A tryptophan in a loop marks one edge of the site studied here, on a bacterial DUF5615 family PIN-like protein. Beside it runs a helix mixing glutamates with hydrophobic side chains, and a nearby loop carries an arginine. The starting binder was a helical miniprotein of 70 residues.

Target: MKILLDHNLDRRLKNSLSDFECWTTQEMGWSNAQNGELLSLAEVEGFAVLLTADANIKAQQNLSGRLISVLVLRALNNRLVTHIEMLEDVRSELSKIRKGEVVEIFHR

Starting binder: DRRLSRREARRVFLRAFFRFLPYLSRIPQDSRLYRRTIRVLRYILREMRSERMIERRFRRLRRYVRRRLQ

Predicted starting complex, target first:
Amino acid sequence: MKILLDHNLDRRLKNSLSDFECWTTQEMGWSNAQNGELLSLAEVEGFAVLLTADANIKAQQNLSGRLISVLVLRALNNRLVTHIEMLEDVRSELSKIRKGEVVEIFHR
Amino acid sequence: DRRLSRREARRVFLRAFFRFLPYLSRIPQDSRLYRRTIRVLRYILREMRSERMIERRFRRLRRYVRRRLQ
Repeated sequence: MKILLDHNLDRRLKNSLSDFECWTTQEMGWSNAQNGELLSLAEVEGFAVLLTADANIKAQQNLSGRLISVLVLRALNNRLVTHIEMLEDVRSELSKIRKGEVVEIFHR
Repeated sequence: DRRLSRREARRVFLRAFFRFLPYLSRIPQDSRLYRRTIRVLRYILREMRSERMIERRFRRLRRYVRRRLQ
């Protein structure tokens, strides 16, 4: 499973996801791509999931019919340690997420 | 027209892809046309190593999509 980390996540989070094929938008050269552009690029590159902290993506983007899914980290803050604490739940959702879904994970 | 490295081909692809984005954004993403377009784009990215051929393929794809959106 190939996972893309959005530019609103701390790049160091990748180090705690070494069990997956994980890439950052910075590594892909997509730091300036947003919204539908990012999703379309990720689909073309064969990413299965975009991991993001953008709480508005579910309301702003219609993923119906897309080949990629989105996993949204929802927390009171978006610090690296907070997101690391969520990774067990992330792994659980990754095992069952389906194409075109937006799934939200809440810290606590 | 020389054979590009993977890194060079990727740069050529991205330049052409950003020019193509306005057409892609008009395709309903739950349509068969969208899924077909993504598959063609994946092919270009993975298989093509000629700058001229990449640019020509994007021009053909843009023309194909534009006709279907009219």

Every structure and binding effect described here was predicted by computer, not measured. Each mutant was made from the running best and compared with it. Residues belong to the binder unless identified as the target's.

## Mutant 1: Q29E

The loop residue Q29 hydrogen-bonded to the target's N62 backbone and R66, and also packed against that arginine. With Q29E, computed binding fell sharply, and no reliable pose emerged. Glutamate cannot donate a hydrogen bond as glutamine can, but it might have paired with the arginine, so the contacts left the large drop unexplained.

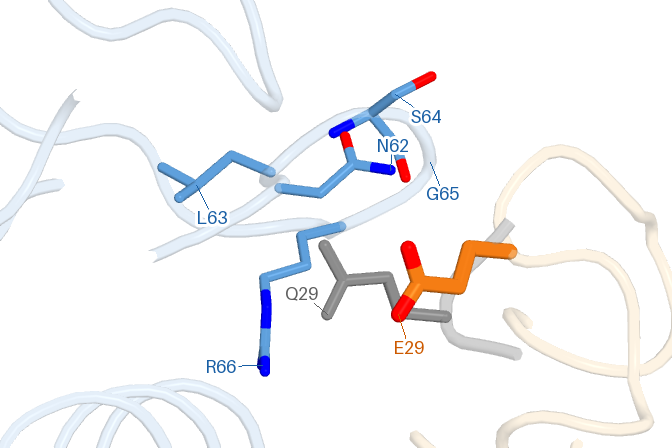
Q29E near target N62 and R66, with the old side chain gray, the new one orange and target residues blue. Only one of the repeated predictions is pictured each time, with dashes for its possible hydrogen bonds; the text counts only contacts that most of the models share.

## Mutant 2: L41D

L41D replaced a second-helix leucine that rested on the target's V44. The mutant was predicted to bind far more weakly and could not be placed with confidence. Aspartate probably suited neither the hydrophobic valine nor the target's flanking acids, E43 and E45.

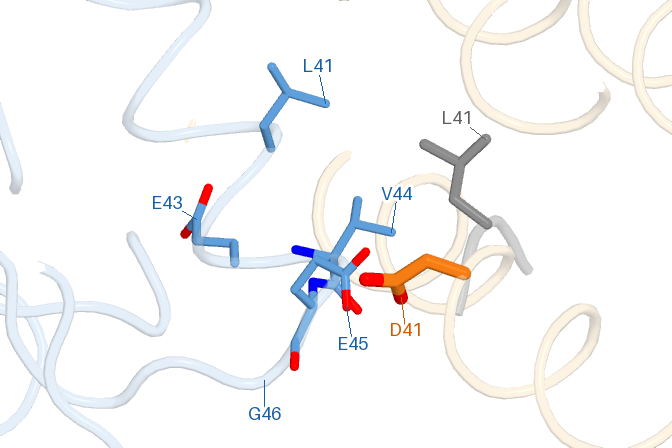
L41D laid onto the earlier pose, near target E43, V44 and E45.

## Mutant 3: L21F, Q29V, R68A

L21 lay against the target's E37, Q29 held the target's N62 and R66, and R68 had no steady partner. Computed binding barely moved. The binder took a different pose, with none of the new side chains in lasting contact, so this said little about their fit at the original site.

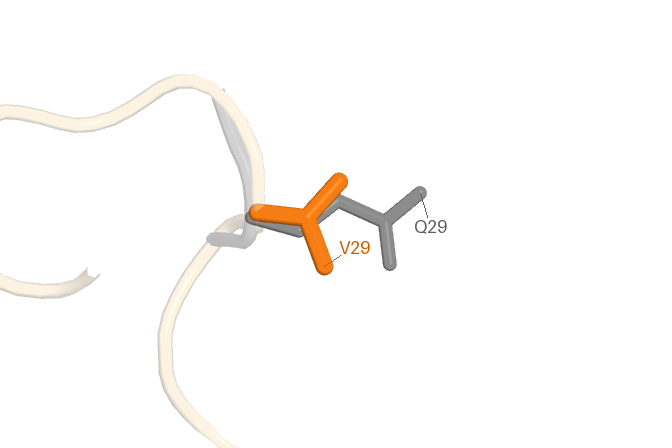
Q29V with the old binder laid onto the new pose, and no target residue near enough to draw.

## Mutant 4: L41H

L41H put histidine in place of the leucine on the target's V44. Predicted binding stayed about level. The pose changed and H41 had no steady contact, suggesting that leucine helped to hold the original arrangement.

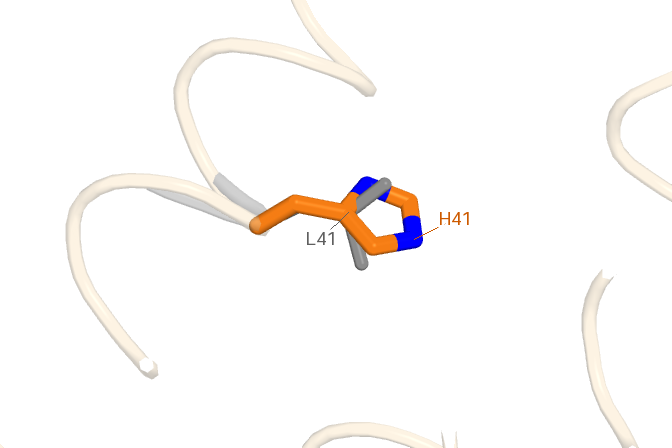
L41H with the old binder laid onto the new pose, and no target residue within drawing range.

## Mutant 5: S25E, Q29V, R36F

Of the three residues replaced, only Q29 had steady contacts, with the target's N62 and R66. Computed binding went up, and all three mutations entered the running best. V29 packed against both partners, so hydrogen bonds there appeared dispensable. However, E25 sat near the target's like-charged E37, F36 made no steady contact, and I38 lost its packing on the target's L67. The contacts did not clearly explain the gain.

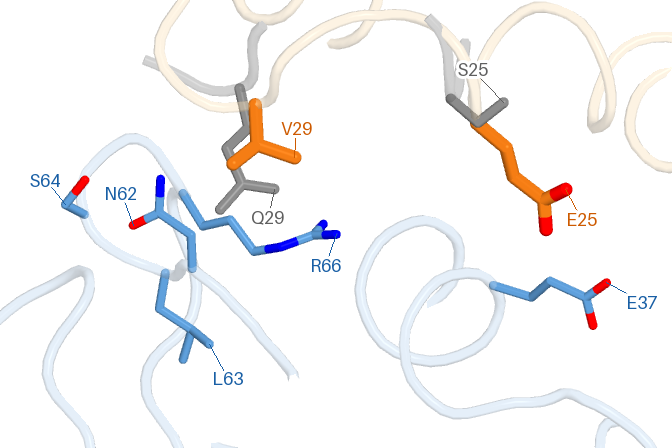
Q29V and S25E near target E37, N62 and R66.

## Mutant 6: F17N, L21I, V29T

F17 packed against the target's L41, L21 against its E37, and V29 against its N62 and R66. This mutant was predicted to bind more weakly, with an uncertain pose. Asparagine and threonine made two nonpolar contacts more polar, a plausible cost, though no mutation was tested alone.

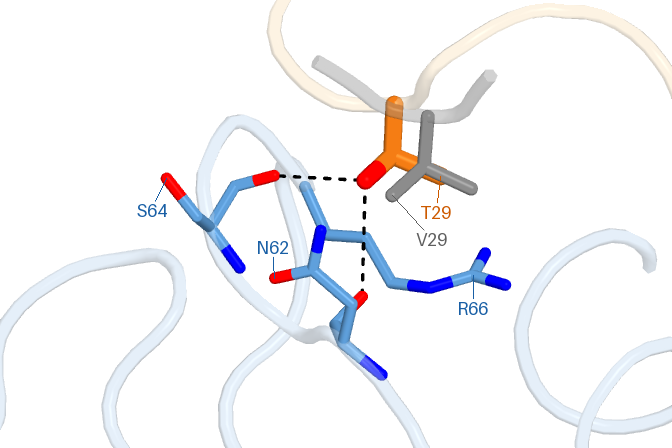
V29T beside target N62, S64 and R66.

## Mutant 7: L14D, L24I, E25Q

L14 grazed the target's W30 and L41, L24 brushed its S40, and E25 lay near its E37. Computed binding dropped steeply, leaving no dependable pose. An aspartate facing tryptophan and leucine may have outweighed any relief from removing the charge at position 25.

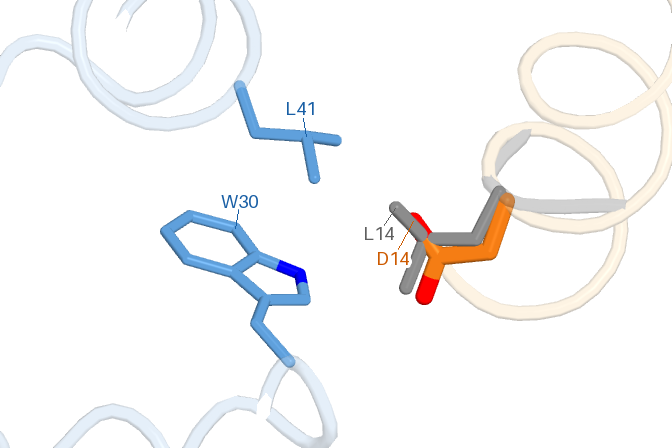
L14D laid onto the earlier pose, beside target W30 and L41.

## Mutant 8: L14M, V29Q, L41Y, L45Y

L14 lightly touched the target's W30 and L41, and V29 met its N62 and R66. Binder L41 and L45 shared the target's V44, with L45 also reaching its E45. Much weaker binding was predicted, and the placement was unreliable. Two bulky tyrosines may have crowded the valine.

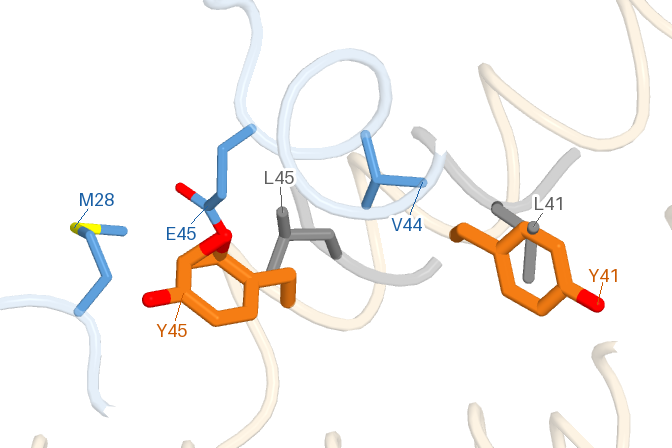
L45Y and L41Y near target M28, V44 and E45.

## Mutant 9: D30L, Y34R, L41V

D30 skimmed the target's S64 and G65, Y34 hydrogen-bonded to its S40, E43 and R66, and binder L41 covered its V44. Computed binding went far down, without a convincing pose. Arginine at 34 may have been repelled by the target's R66, while valine at 41 had less reach than leucine.

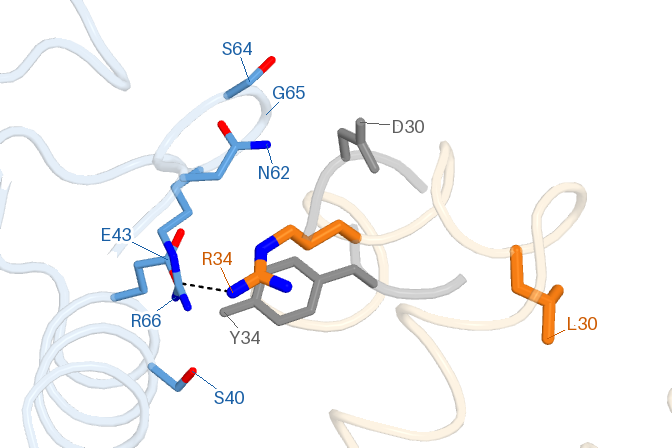
Y34R and D30L near target S40, E43, S64 and R66.

## Mutant 10: L24I, Y34F, I38F, R42P

L24 and I38 made only glancing contacts around the target's S40, while Y34 bonded to its S40, E43 and R66. R42 bonded to the target's E43 backbone and lay on its V44. The mutant was predicted to bind much more weakly, and no pose could be trusted. Phenylalanine lacks tyrosine's hydroxyl and proline disrupts helices, so either could have contributed.

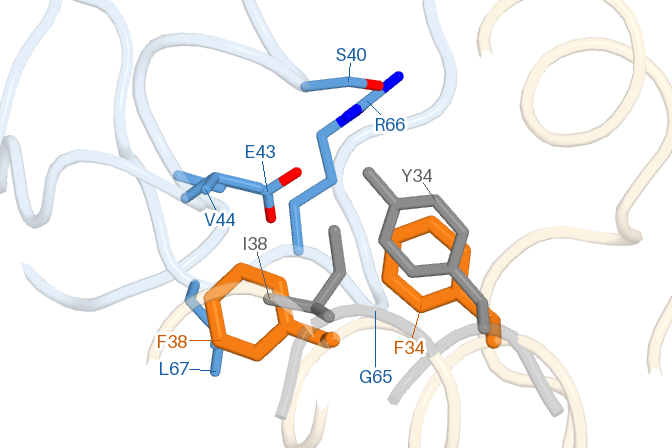
Y34F and I38F laid onto the earlier pose, near target S40, E43, V44 and R66.

## Mutant 11: L14R, Y43F, L45R

L14 just reached the target's W30 and L41, Y43 had no steady contact, and L45 packed on the target's V44 and E45. Computed binding was essentially unchanged. R14 bonded to the target's G29 backbone, and R45 kept leucine's packing while forming a salt bridge to the target's E45. R10 lost its own bridge to that glutamate, so one arginine may simply have replaced another. The mutations were not kept.

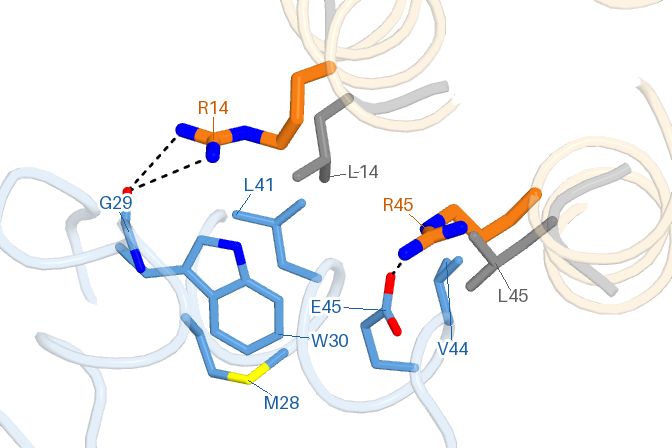
L45R and L14R near target G29, W30, V44 and E45.

## Mutant 12: L21H

L21H replaced the first-helix leucine lying against the target's E37. Computed binding rose sharply, making this the running best. H21 still packed on that glutamate, F17 and F18 now joined it, and F18 also reached the target's A33. F13 left the target's V44, and E25 no longer sat close to its E37. A flat ring probably suited this spot and let the helix settle differently.

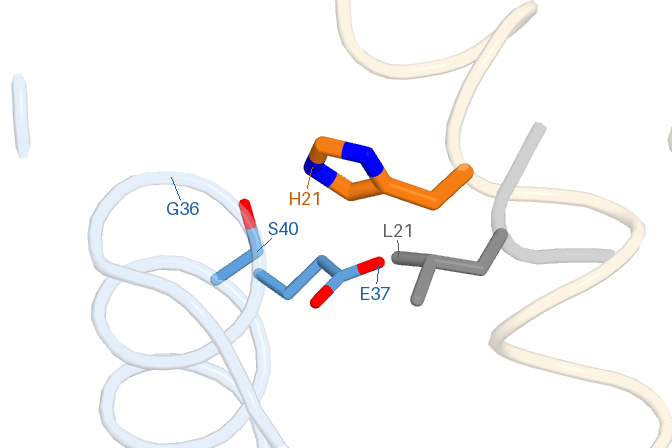
L21H beside target G36, E37 and S40.

## Mutant 13: F17Y, H21S, R35E

F17 covered the target's E37, S40 and L41, H21 lay on its E37, and R35 bonded to its G65 backbone. Weaker binding was predicted. Y17 gained hydrogen bonds to the target's backbone and S21 one to its E37, but E35 had no steady contact and E25 again approached the target's E37. I38 and R42 each lost a contact as well. The new bonds apparently did not repay these costs.

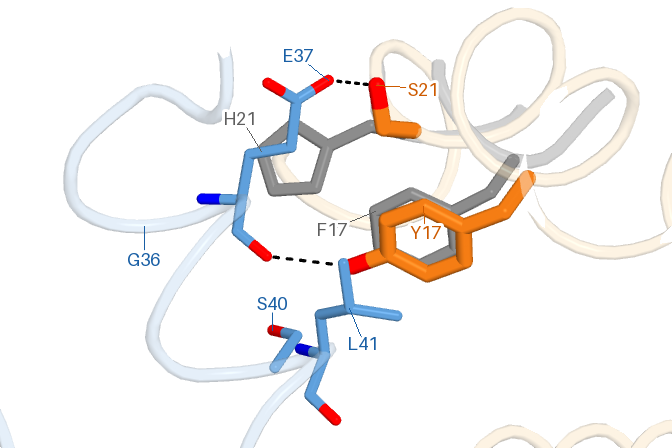
F17Y and H21S near target E37, S40 and L41.

## Mutant 14: L14A, F18E, L41Q

L14 packed against the target's W30 and L41, F18 against its A33 and E37, and binder L41 against its V44. Computed binding went down heavily. Q41 still met the valine, but A14 lost contact and E18 only brushed the target's E37. R10, R42 and L45 also lost contacts. Stripping away hydrophobic surface and setting acid beside acid probably both hurt.

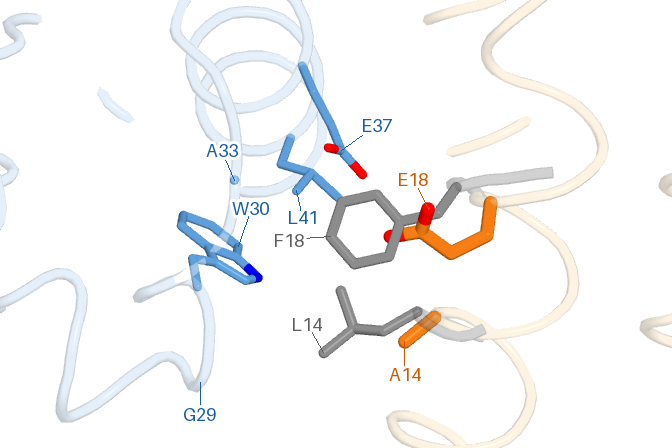
F18E and L14A near target W30, A33, E37 and L41.

## Mutant 15: R10I, Y34V, R35L, L45A

R10 held the target's M28 backbone and E45, Y34 its S40, E43 and R66, and R35 its G65 backbone. L45 lay on the target's V44 and E45. The mutant was predicted to bind far more weakly and had no well-defined pose. Removing three hydrogen-bonding side chains together was the likely cause.

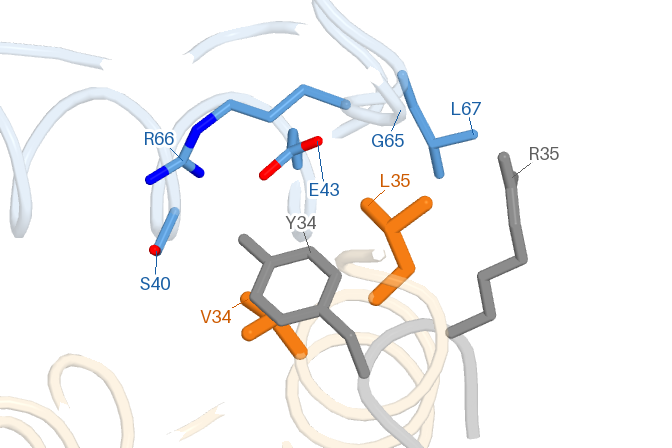
Y34V and R35L laid onto the earlier pose, near target S40, E43, G65 and R66.

## Mutant 16: F18Y, H21F, L24V, L45A

F18 rested on the target's A33 and E37, H21 on its E37, and L45 on its V44 and E45, while L24 grazed its S40. Computed binding went up, and all four mutations were carried forward. Y18 packed on the target's E37 and L41, and F21 on its G36 and E37. V24 and A45 touched only lightly, and R10 lost its salt bridge. The rings may have fitted the target helix better, with its glycine leaving room for phenylalanine, but neither was isolated.

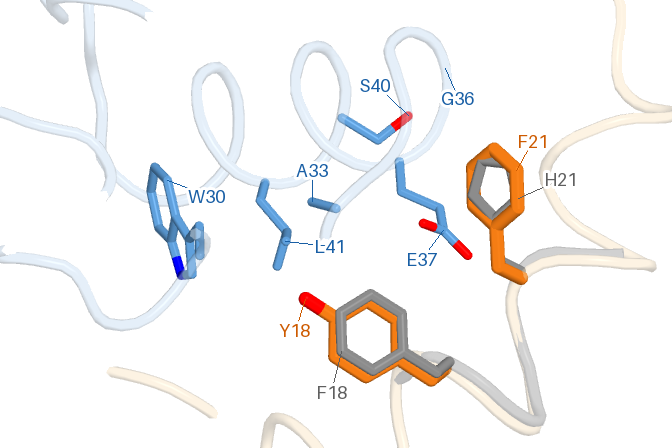
F18Y and H21F near target G36, E37 and L41.

## Mutant 17: F17I, D30Q, Y34E, I38M

F17 spanned the target's E37, S40 and L41, and D30 skimmed its S64 and G65. Y34 bonded to the target's S40, E43 and R66, and I38 packed on its E43 and V44. Predicted binding fell a long way, and the pose became uncertain. Two rings were gone, and E34 may have been repelled by the target's E43.

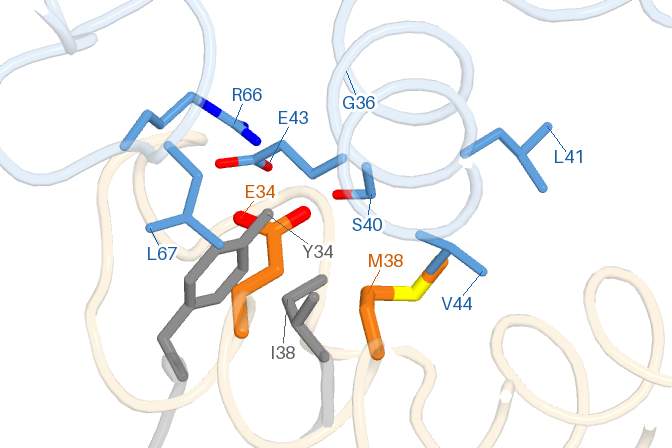
Y34E and I38M laid onto the earlier pose, near target S40, E43, V44 and R66.

## Mutant 18: Y18R, V29P, R32P, R35E

Y18 lay on the target's E37 and L41, and V29 on its R66. R32 had no steady partner, and R35 barely reached the target's G65. This mutant was predicted to bind more weakly. R18 formed a salt bridge with the target's E37 and P29 kept valine's contact, but P32 and E35 made none, and F17 left the target's S40. The bridge may have been a poor trade for aromatic packing, though the prolines could also have strained the backbone.

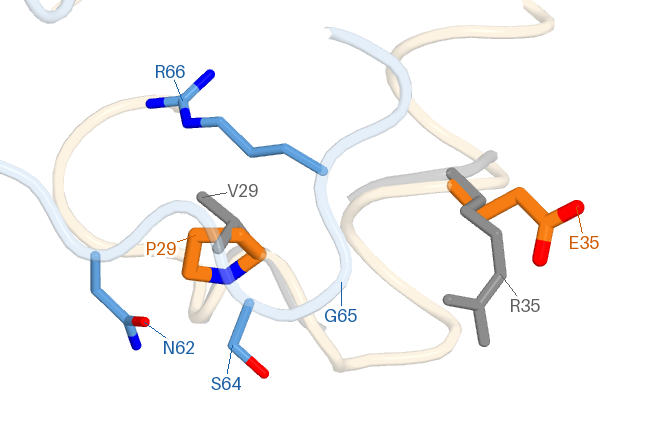
V29P and R35E near target N62, G65 and R66.

## What the target wants

The best design was mutant 16, which had a confidently modelled interface and was predicted to bind far more tightly than the start.

Final binder: DRRLSRREARRVFLRAFYRFFPYVERIPVDSRLYRFTIRVLRYIAREMRSERMIERRFRRLRRYVRRRLQ

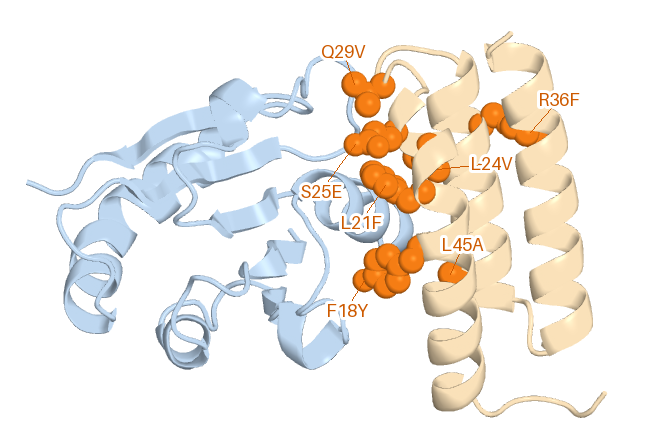
The final complex, with the target pale blue, the binder pale orange and side chains that differ from the start as orange spheres.

On the first helix, the predictions favored rings at 17, 18 and 21, packed along the target's G36 to L41, with leucine at 14 against its W30. Position 21 gave the clearest single gain, with histidine, and phenylalanine served there in the best design. In the loop, valine at 29 sufficed against the target's R66.

On the second helix, they favored Y34 bonding to the target's S40, E43 and R66, with I38, L41 and R42 around its V44 and R42 also gripping its backbone. Every mutant lacking Y34 lost a reliable pose, although each carried other mutations. Position 45 tolerated arginine or alanine.

The predictions argued most directly against glutamate at 29 and aspartate at 41. Evidence from combined mutations also discouraged acids at 14, 18, 34 and 35, proline in the second helix, and trading ring packing for extra hydrogen bonds or salt bridges.